# Mutational analysis of a nanobody designed against an Elstera aldolase

The target was a protein from Elstera annotated as an aldolase, possibly a single domain of it. Its binding site was largely helical, with a hydrophobic patch bordered by charged side chains.

Target sequence: MTKFEDRERAFEAHFALEQDQLFRAMVRRDKLFGLWAAERMGLPAAEADMYAKGLIDYDIEHPGDEDILERVADDLAARGVHADLPQLRVELDRLHAVAKSEILGQQA

Starting nanobody (VHH) sequence: QVQLQESGGGLVQAGSSLRLACAATGSIDSIDLMGWYRQAPGKQRGMVAIISSSGGKYYADSVKGRFTISRDNAKNTVYLQMNSLKPEDTATYYCHALEIGDSPRPSDMYQYWGQGTQVTVSS

Computed backbone of the complex, before any changes:
């Protein structure tokens, strides 16, 4: 492999890592947040997985964290579970950090 | 294992249209998200469009209103219809697929890339 080909592959891996890692971290965060909320709603495992995937779909169509936080707050309230938006944001931010760490660890 | 094969690239004049296709083969039942990235020489690879298995869609601002992502359920093929092409759209376009998995562990999330197809838009 030539030095140009090595540089090109390293460049592509770097770009894929940065943008794909950010996307995968967001998807992972949304999965974890959905599972966290589903537990508080008392959903069985299969329904919890479906809820989390539905949350990912929602976030894809509604970029920005405020929409996902409001969606989860409404869903929790519909099940009689109290959670205010500041507390949901703390948990979302914590899970985002967990997700980033997990995704970066996969490349090791 | 999943393989992604892109097609439909080419050289066209500005204002023209192209349709890219990405056929997925192999162990494809668990693919949750598919989409397109593009990379021009000297630039970072950027997200273009994403489609979920349920049909949710996302577009980068630079392509909204001009590009449409779609999925053929029977063929496990994702398309990118590119209308009103501009020279700035010149890039290698890469198909991307993501398995989310049903487990909370990160090892259950896998990604796949195609080899890329060249789109060149001349003025």
């Amino acid at each position: 492999m030539t030095k140009f080909e090595d540089r090109e592959r390293a460049f592509e891996a770097h770009f894929a890592l940065e943008q794909d890692q950010l996307f995968r971290a967001m998807v992972r965060r949304d999965k974890l947040f959905g599972l966290w909320a589903a537990e508080r709603m008392g959903l069985p495992a299969a329904e919890a997985d479906m809820y989390a995937k539905g949350l990912i779909d929602y976030d894809i169509e509604h970029p920005g964290d405020e929409d996902i936080l409001e969606r989860v707050a409404d869903d929790l309230a519909a099940r009689g579970v109290h959670a205010d938006l500041p507390q949901l944001r703390v948990e979302l931010d914590r899970l985002h950090a967990v997700a980033k760490s997990e995704i970066l660890g996969q490349q090791a | 294992q999943v393989q992604l094969q892109e097609s439909g690239g080419g050289l066209v004049q500005a204002g023209s249209s192209l349709r890219l296709a990405c056929a997925a083969t192999g162990s494809i039942d668990s693919i949750d998200l598919m989409g397109w990235y593009r990379q021009a020489p000297g630039k970072q690879r950027g997200m273009v469009a994403i489609i979920s298995s349920s049909g949710g869609k996302y577009y980068a601002d630079s392509v909204k209103g001009r590009f449409t992502i779609s999925r053929d359920n029977a063929k496990n093929t994702v398309y990118l219809q590119m209308n009103s092409l501009k020279p700035e759209d010149t890039a290698t376009y890469y198909c991307h697929a993501l398995e989310i998995g049903d487990s909370p562990r990160p090892s259950d999330m896998y990604q796949y890339w195609g080899q890329g197809t060249q789109v060149t838009v001349s003025s």

Residues were numbered sequentially along each chain, not by an antibody scheme. Initially, binder Leu33, Ile50, Leu98 and Ile100 covered the patch formed by target Phe23, Val27, Ile56 and Ile60. The binder's CDR1 loop also met target Lys53, CDR2 hydrogen-bonded to target Asp57, and CDR3 ran along target Arg24, Arg28 and Lys31.

Each mutant was built from the best design so far, with mutations only in the binder. All structures, gains, losses and neutral results described here were computed rather than measured.

## The CDR loops around the hydrophobic patch

G56R+P106N ranked far worse than the starting design. Binder Gly56 had grazed target Ile60 and Glu61, while binder Pro106 had rested against target Glu102 and made a backbone hydrogen bond to target Gln106. The mutant could not be placed reliably, so neither mutation's role was clear.

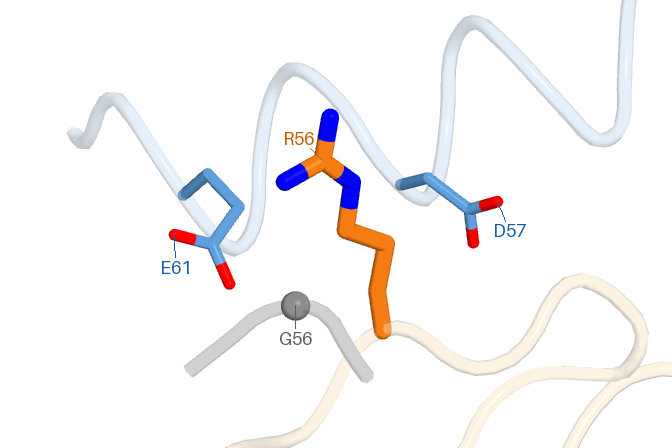
G56R beside target Asp57 and Glu61, with the old side chain in gray, the new one in orange and target residues in blue. These views use one predicted model apiece and draw its polar contacts as dashes; the text goes by what most predictions agree on, which may be fewer bonds.

I100V+P104A strengthened the modelled interaction and became the best design so far. Binder Val100 kept isoleucine's contacts with target Lys31 and Ile56, lost the one with target Val27, and added a backbone hydrogen bond to that lysine. Binder Ala104 retained proline's backbone bond to target Arg28. The loop may have settled more comfortably, although neither mutation was tested alone.

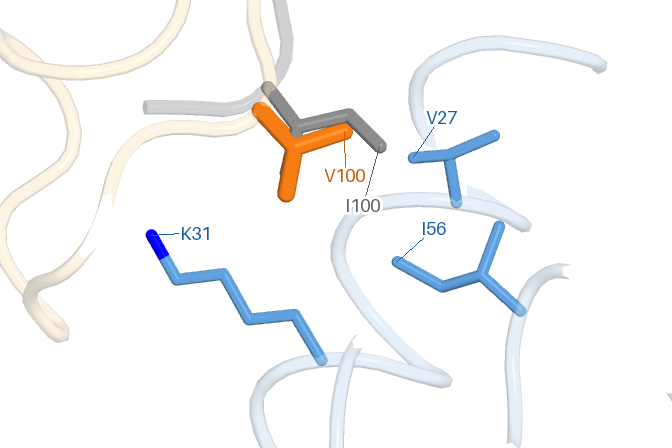
I100V with target Val27, Lys31 and Ile56.

S52V+S103D was predicted to destabilize the complex severely, and no dependable pose emerged. Valine lacked the hydroxyl available to binder Ser52 for its hydrogen bond to target Asp57, a plausible cost. Binder Ser103 had bonded to target Lys31 through the backbone, making the aspartate's effect harder to infer.

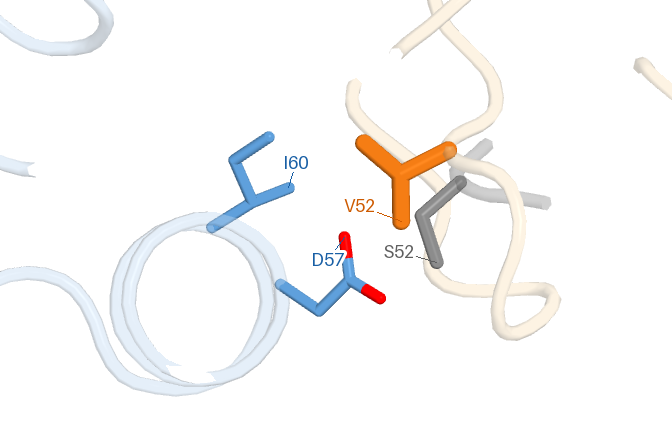
S52V with target Asp57 and Ile60.

D32Y+R105D left predicted binding essentially unchanged and was not kept. Binder Tyr32 replaced the salt bridge to target Lys53 with contacts to that lysine and a hydrogen bond to target Asp57, perhaps an even trade. Binder residue 105 only brushed target Arg28, whichever charge it carried.

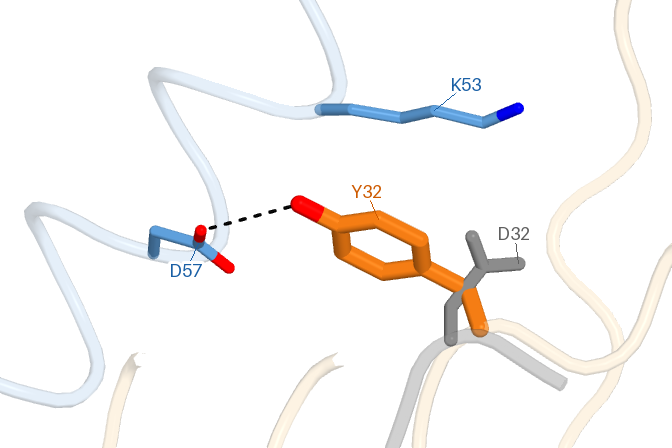
D32Y with target Lys53 and Asp57.

With D32E+L33Q, the modelled interaction became much weaker. Binder Glu32 still touched target Lys53 but formed no salt bridge, and binder Gln33 lost leucine's contact with target Val27. The bond from binder Ser52 to target Asp57 also disappeared. A polar amide probably suited the hydrophobic patch poorly, though either mutation could have contributed.

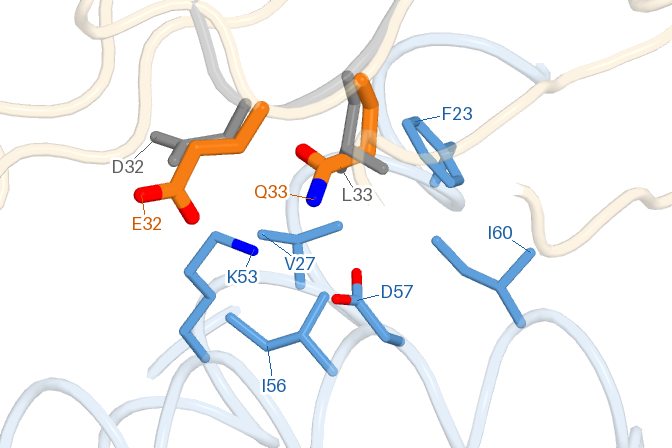
D32E+L33Q with target Phe23, Val27, Lys53, Ile56, Asp57 and Ile60.

## CDR3 along the basic helix, and the CDR2 flank

S103N+M109L was predicted to diminish binding. Binder Asn103 lost the backbone bond to target Lys31. Binder Leu109 kept methionine's contact with target Arg28 but exchanged target Arg24 and Val27 for Ile103, and binder Gln111 lost its hydrogen bond to target Arg24. Unbranched methionine may have followed this helix more easily.

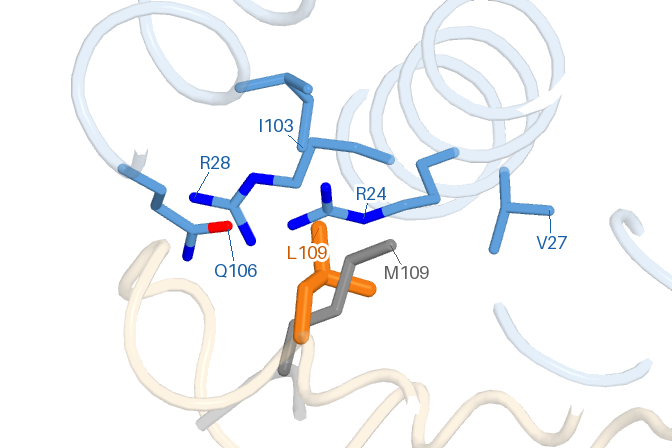
M109L with target Arg24, Val27, Arg28, Ile103 and Gln106.

G101Q+R105Y ranked level with the best design so far and was set aside. Binder Gln101 preserved glycine's backbone bond to target Lys31, showing that a side chain could fit here. Binder Tyr105 made no persistent contact, but the arginine it replaced had only skimmed target Arg28.

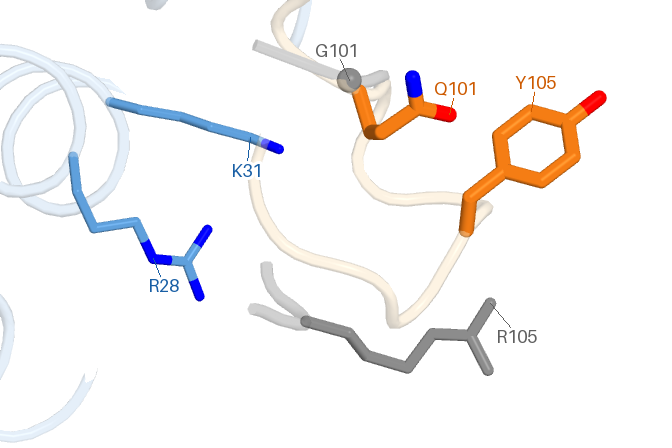
G101Q+R105Y with target Arg28 and Lys31.

I50K+G101Y sharply weakened the modelled interaction, leaving no reliable pose. Binder Ile50 had lain against target Phe23, and binder Gly101 had bonded to target Lys31. A charge beside the aromatic ring may have been costly, as may a bulky tyrosine in the loop.

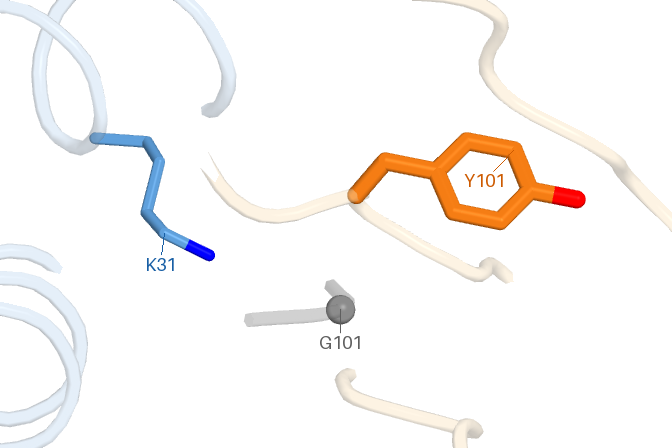
G101Y with target Lys31.

G56K+M109I ranked far worse. Binder Lys56 gained a salt bridge to target Glu61, which glycine had scarcely reached. Binder Ile109, however, gave up target Arg24 and Val27 for Ile103 and Gln106, and binder Gly101 lost its bond to target Lys31. The shift resembled that of M109L, again suggesting that branching fitted poorly.

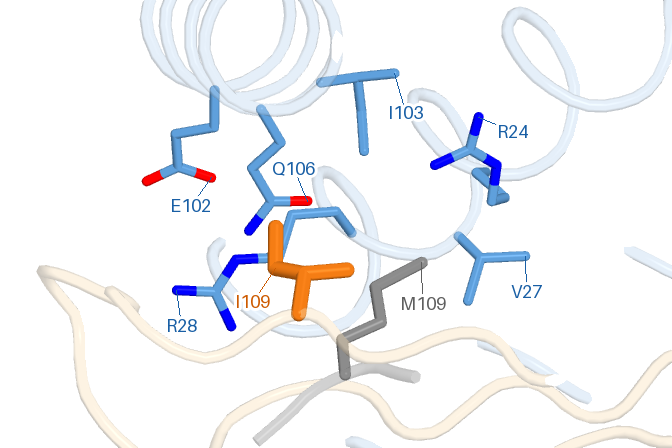
M109I with target Arg24, Val27, Arg28, Glu102, Ile103 and Gln106.

For K57E+V100D, the prediction was a greatly destabilized complex with no trustworthy placement. Binder Val100 had contacted target Lys31 and Ile56, whereas binder Lys57 had lain at the fringe of target Ile60 and Glu61. Partial burial of the new aspartate and repulsion between the glutamates were both possible causes.

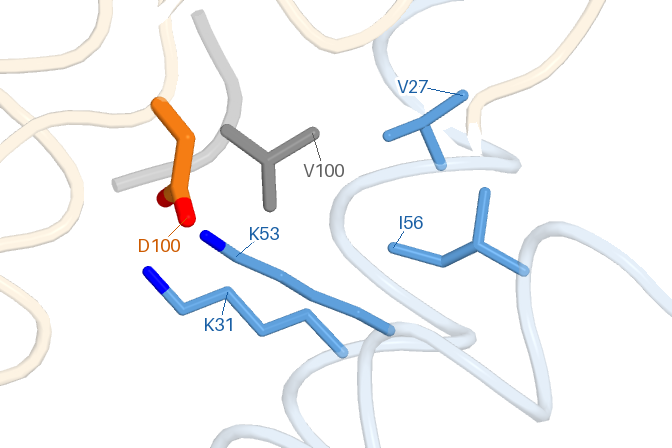
V100D laid onto the earlier design's pose, with target Val27, Lys31, Lys53 and Ile56.

## The charged rim and the patch around target Phe23

D32Y+Q111D had a neutral predicted effect and was not carried forward. Binder Tyr32 again traded the salt bridge with target Lys53 for a hydrogen bond to target Asp57. Binder Asp111 turned glutamine's hydrogen bond with target Arg24 into a salt bridge, but its closeness to target Asp20 may have offset that gain.

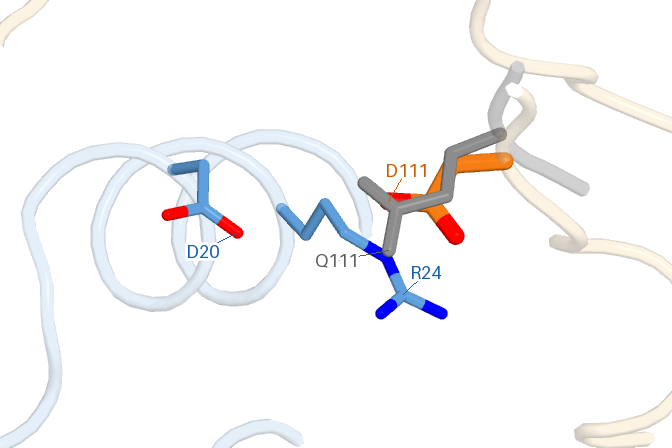
Q111D with target Asp20 and Arg24.

I50L+G101Y was predicted to diminish binding greatly. Without a credible pose, the contacts of binder Ile50 with target Phe23 and binder Gly101 with target Lys31 could not be followed. Leucine added no charge, leaving its shape, the tyrosine or both as possible causes.

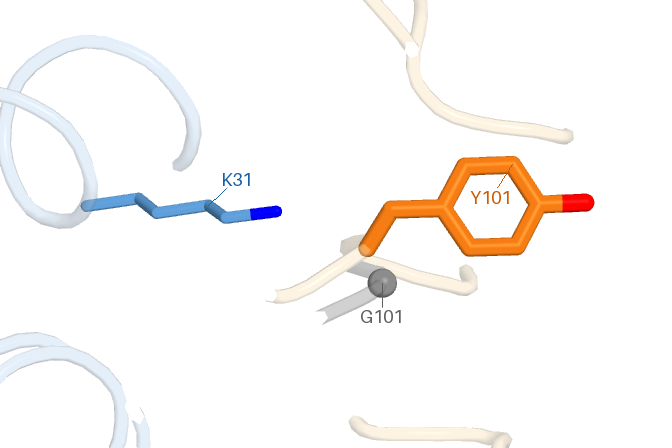
G101Y superimposed on the earlier design's pose, with target Lys31.

L33I+G56A was predicted to stabilize the complex and joined I100V+P104A in the best design so far. Binder Ile33 kept leucine's contacts with target Phe23 and Val27 but not Ile60. Binder Ala56 sat against target Asp57, Ile60 and Glu61, where glycine had made little contact. Its methyl group may have filled a small gap, although the two contributions could not be separated.

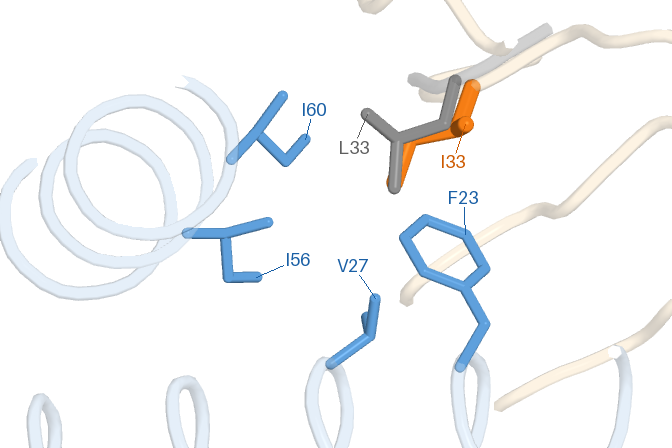
L33I with target Phe23, Val27, Ile56 and Ile60.

The modelled interaction grew far weaker with L98R+S103I, which yielded no convincing pose. Binder Leu98 had leaned on target Arg24 and Val27, so arginine would probably have faced both a like charge and a nonpolar surface. Whether binder Ile103 could retain serine's backbone bond to target Lys31 remained unknown.

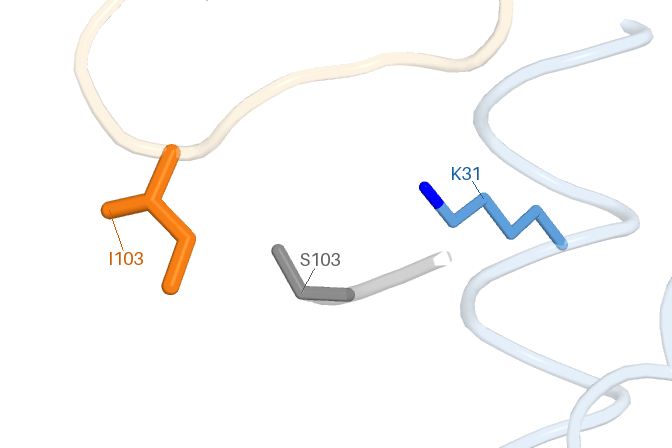
S103I laid onto the earlier design's pose, with target Lys31.

## Loop contacts around target Lys31 and Asp57

A56R+G101Y ranked worse. Binder Arg56 kept alanine's contacts and added a salt bridge to target Glu61. Binder Tyr101 retained the backbone bond to target Lys31, but binder Val100 and Ser103 lost theirs. Loosening this network may have outweighed the new charge pair.

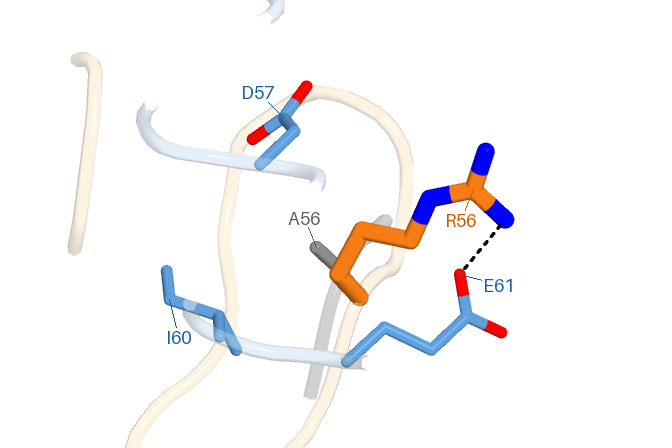
A56R with target Asp57, Ile60 and Glu61.

S103G+S107K made no appreciable difference to predicted binding and was not retained. Binder Gly103 kept the backbone bond to target Lys31 and added one to target Asp49, suggesting that the serine side chain was dispensable. Binder residue 107 went from no lasting contact to a glancing one with target Gln106.

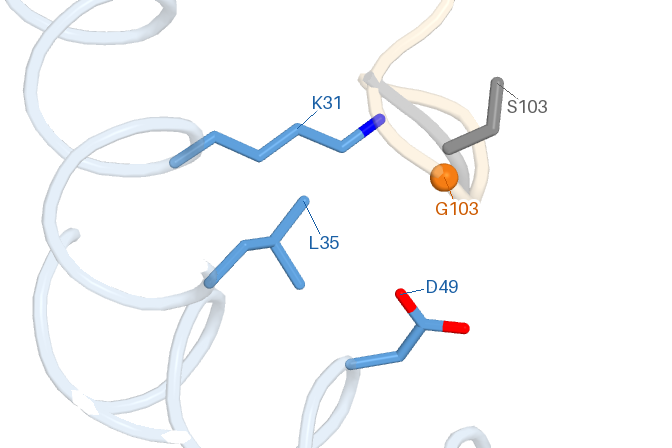
S103G with target Lys31, Leu35 and Asp49.

L98G+G101Y was predicted to destabilize the complex markedly. Binder Gly98 lost leucine's contacts with target Arg24 and Val27, and in a shifted pose binder Tyr101 reached target Lys53, Ile56 and Asp57. Binder Asp32 lost its salt bridge, and binder Ile33 parted from target Val27. The tyrosine's new contacts apparently did not compensate.

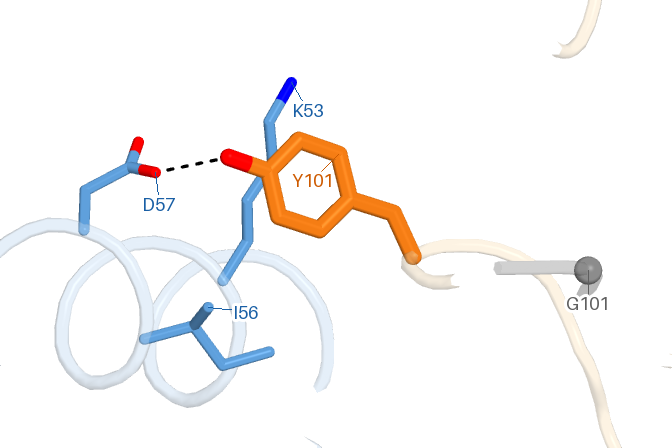
G101Y with target Lys53, Ile56 and Asp57, the earlier binder laid onto the new pose.

D32Y+P106V ranked about the same as the best design so far, which stayed in place. Binder Tyr32 repeated its exchange of a salt bridge for a hydrogen bond. Binder Val106 kept proline's contact with target Glu102 and added a backbone bond to target Gln106, while bonds lost to target Lys31 and Arg24 may have balanced the gains.

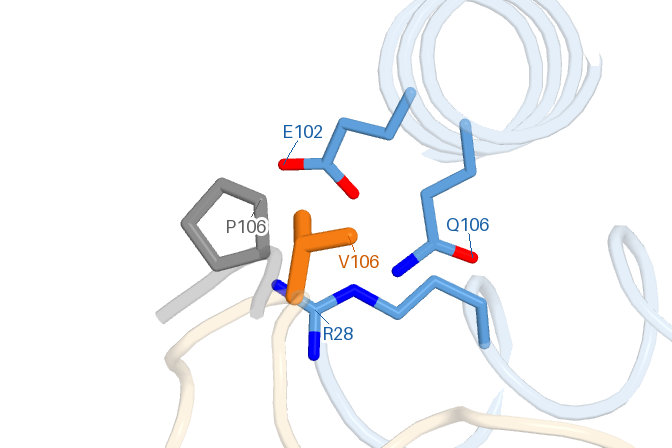
P106V with target Arg28, Glu102 and Gln106.

A56S+S103G left the modelled interaction about as strong as before and was not adopted. Binder Ser56 preserved alanine's contacts and hydrogen-bonded to the backbone of target Asp57, while binder Gly103 again added a bond to target Asp49. These bonds may merely have replaced bonds to water.

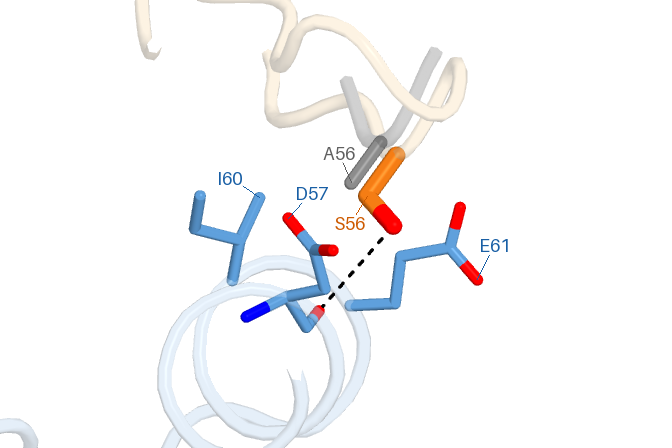
A56S with target Asp57, Ile60 and Glu61.

## The interface as a whole

The best design overall carried L33I+G56A+I100V+P104A. It ranked better than the starting design, and its interface was predicted with confidence.

Final sequence: QVQLQESGGGLVQAGSSLRLACAATGSIDSIDIMGWYRQAPGKQRGMVAIISSSGAKYYADSVKGRFTISRDNAKNTVYLQMNSLKPEDTATYYCHALEVGDSARPSDMYQYWGQGTQVTVSS

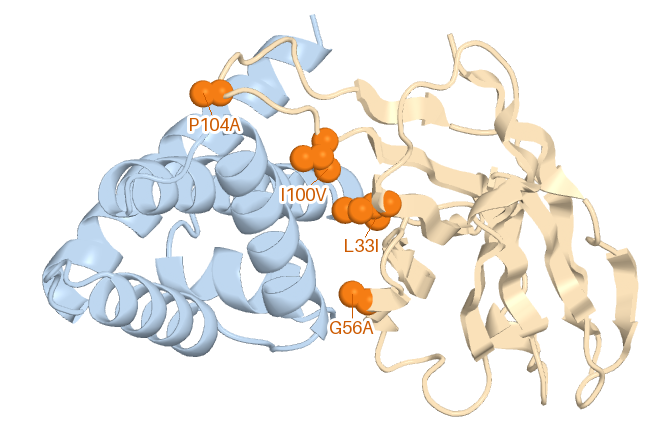
The final complex, with the target in pale blue, the binder in pale orange and side chains that differ from the start as orange spheres.

Because mutations came in pairs, preferences at single positions remained inferences. The predictions favored aliphatic binder residues over target Phe23, Val27, Ile56 and Ile60, supplied by Ile33, Ile50, Leu98 and Val100. They also favored a small alanine or serine at binder position 56 and a flexible methionine at 109, beside target Arg24 and Arg28.

Around this core, the favored design used binder Ser52 and Ser54 to engage target Asp57, and backbone bonds from binder positions 100, 101 and 103 to hold target Lys31. Binder position 32 accepted aspartate or tyrosine, and peripheral positions 105 and 107 tolerated changes in charge.

The predictions disfavored mutants that put charged or polar residues into the core, removed the side chain of binder Leu98, or placed a long basic residue at binder position 56 or a branched one at 109. Every mutant with binder Tyr101 also ranked worse. Overall, they favored a close nonpolar fit with intact backbone bonds over additional salt bridges at the rim.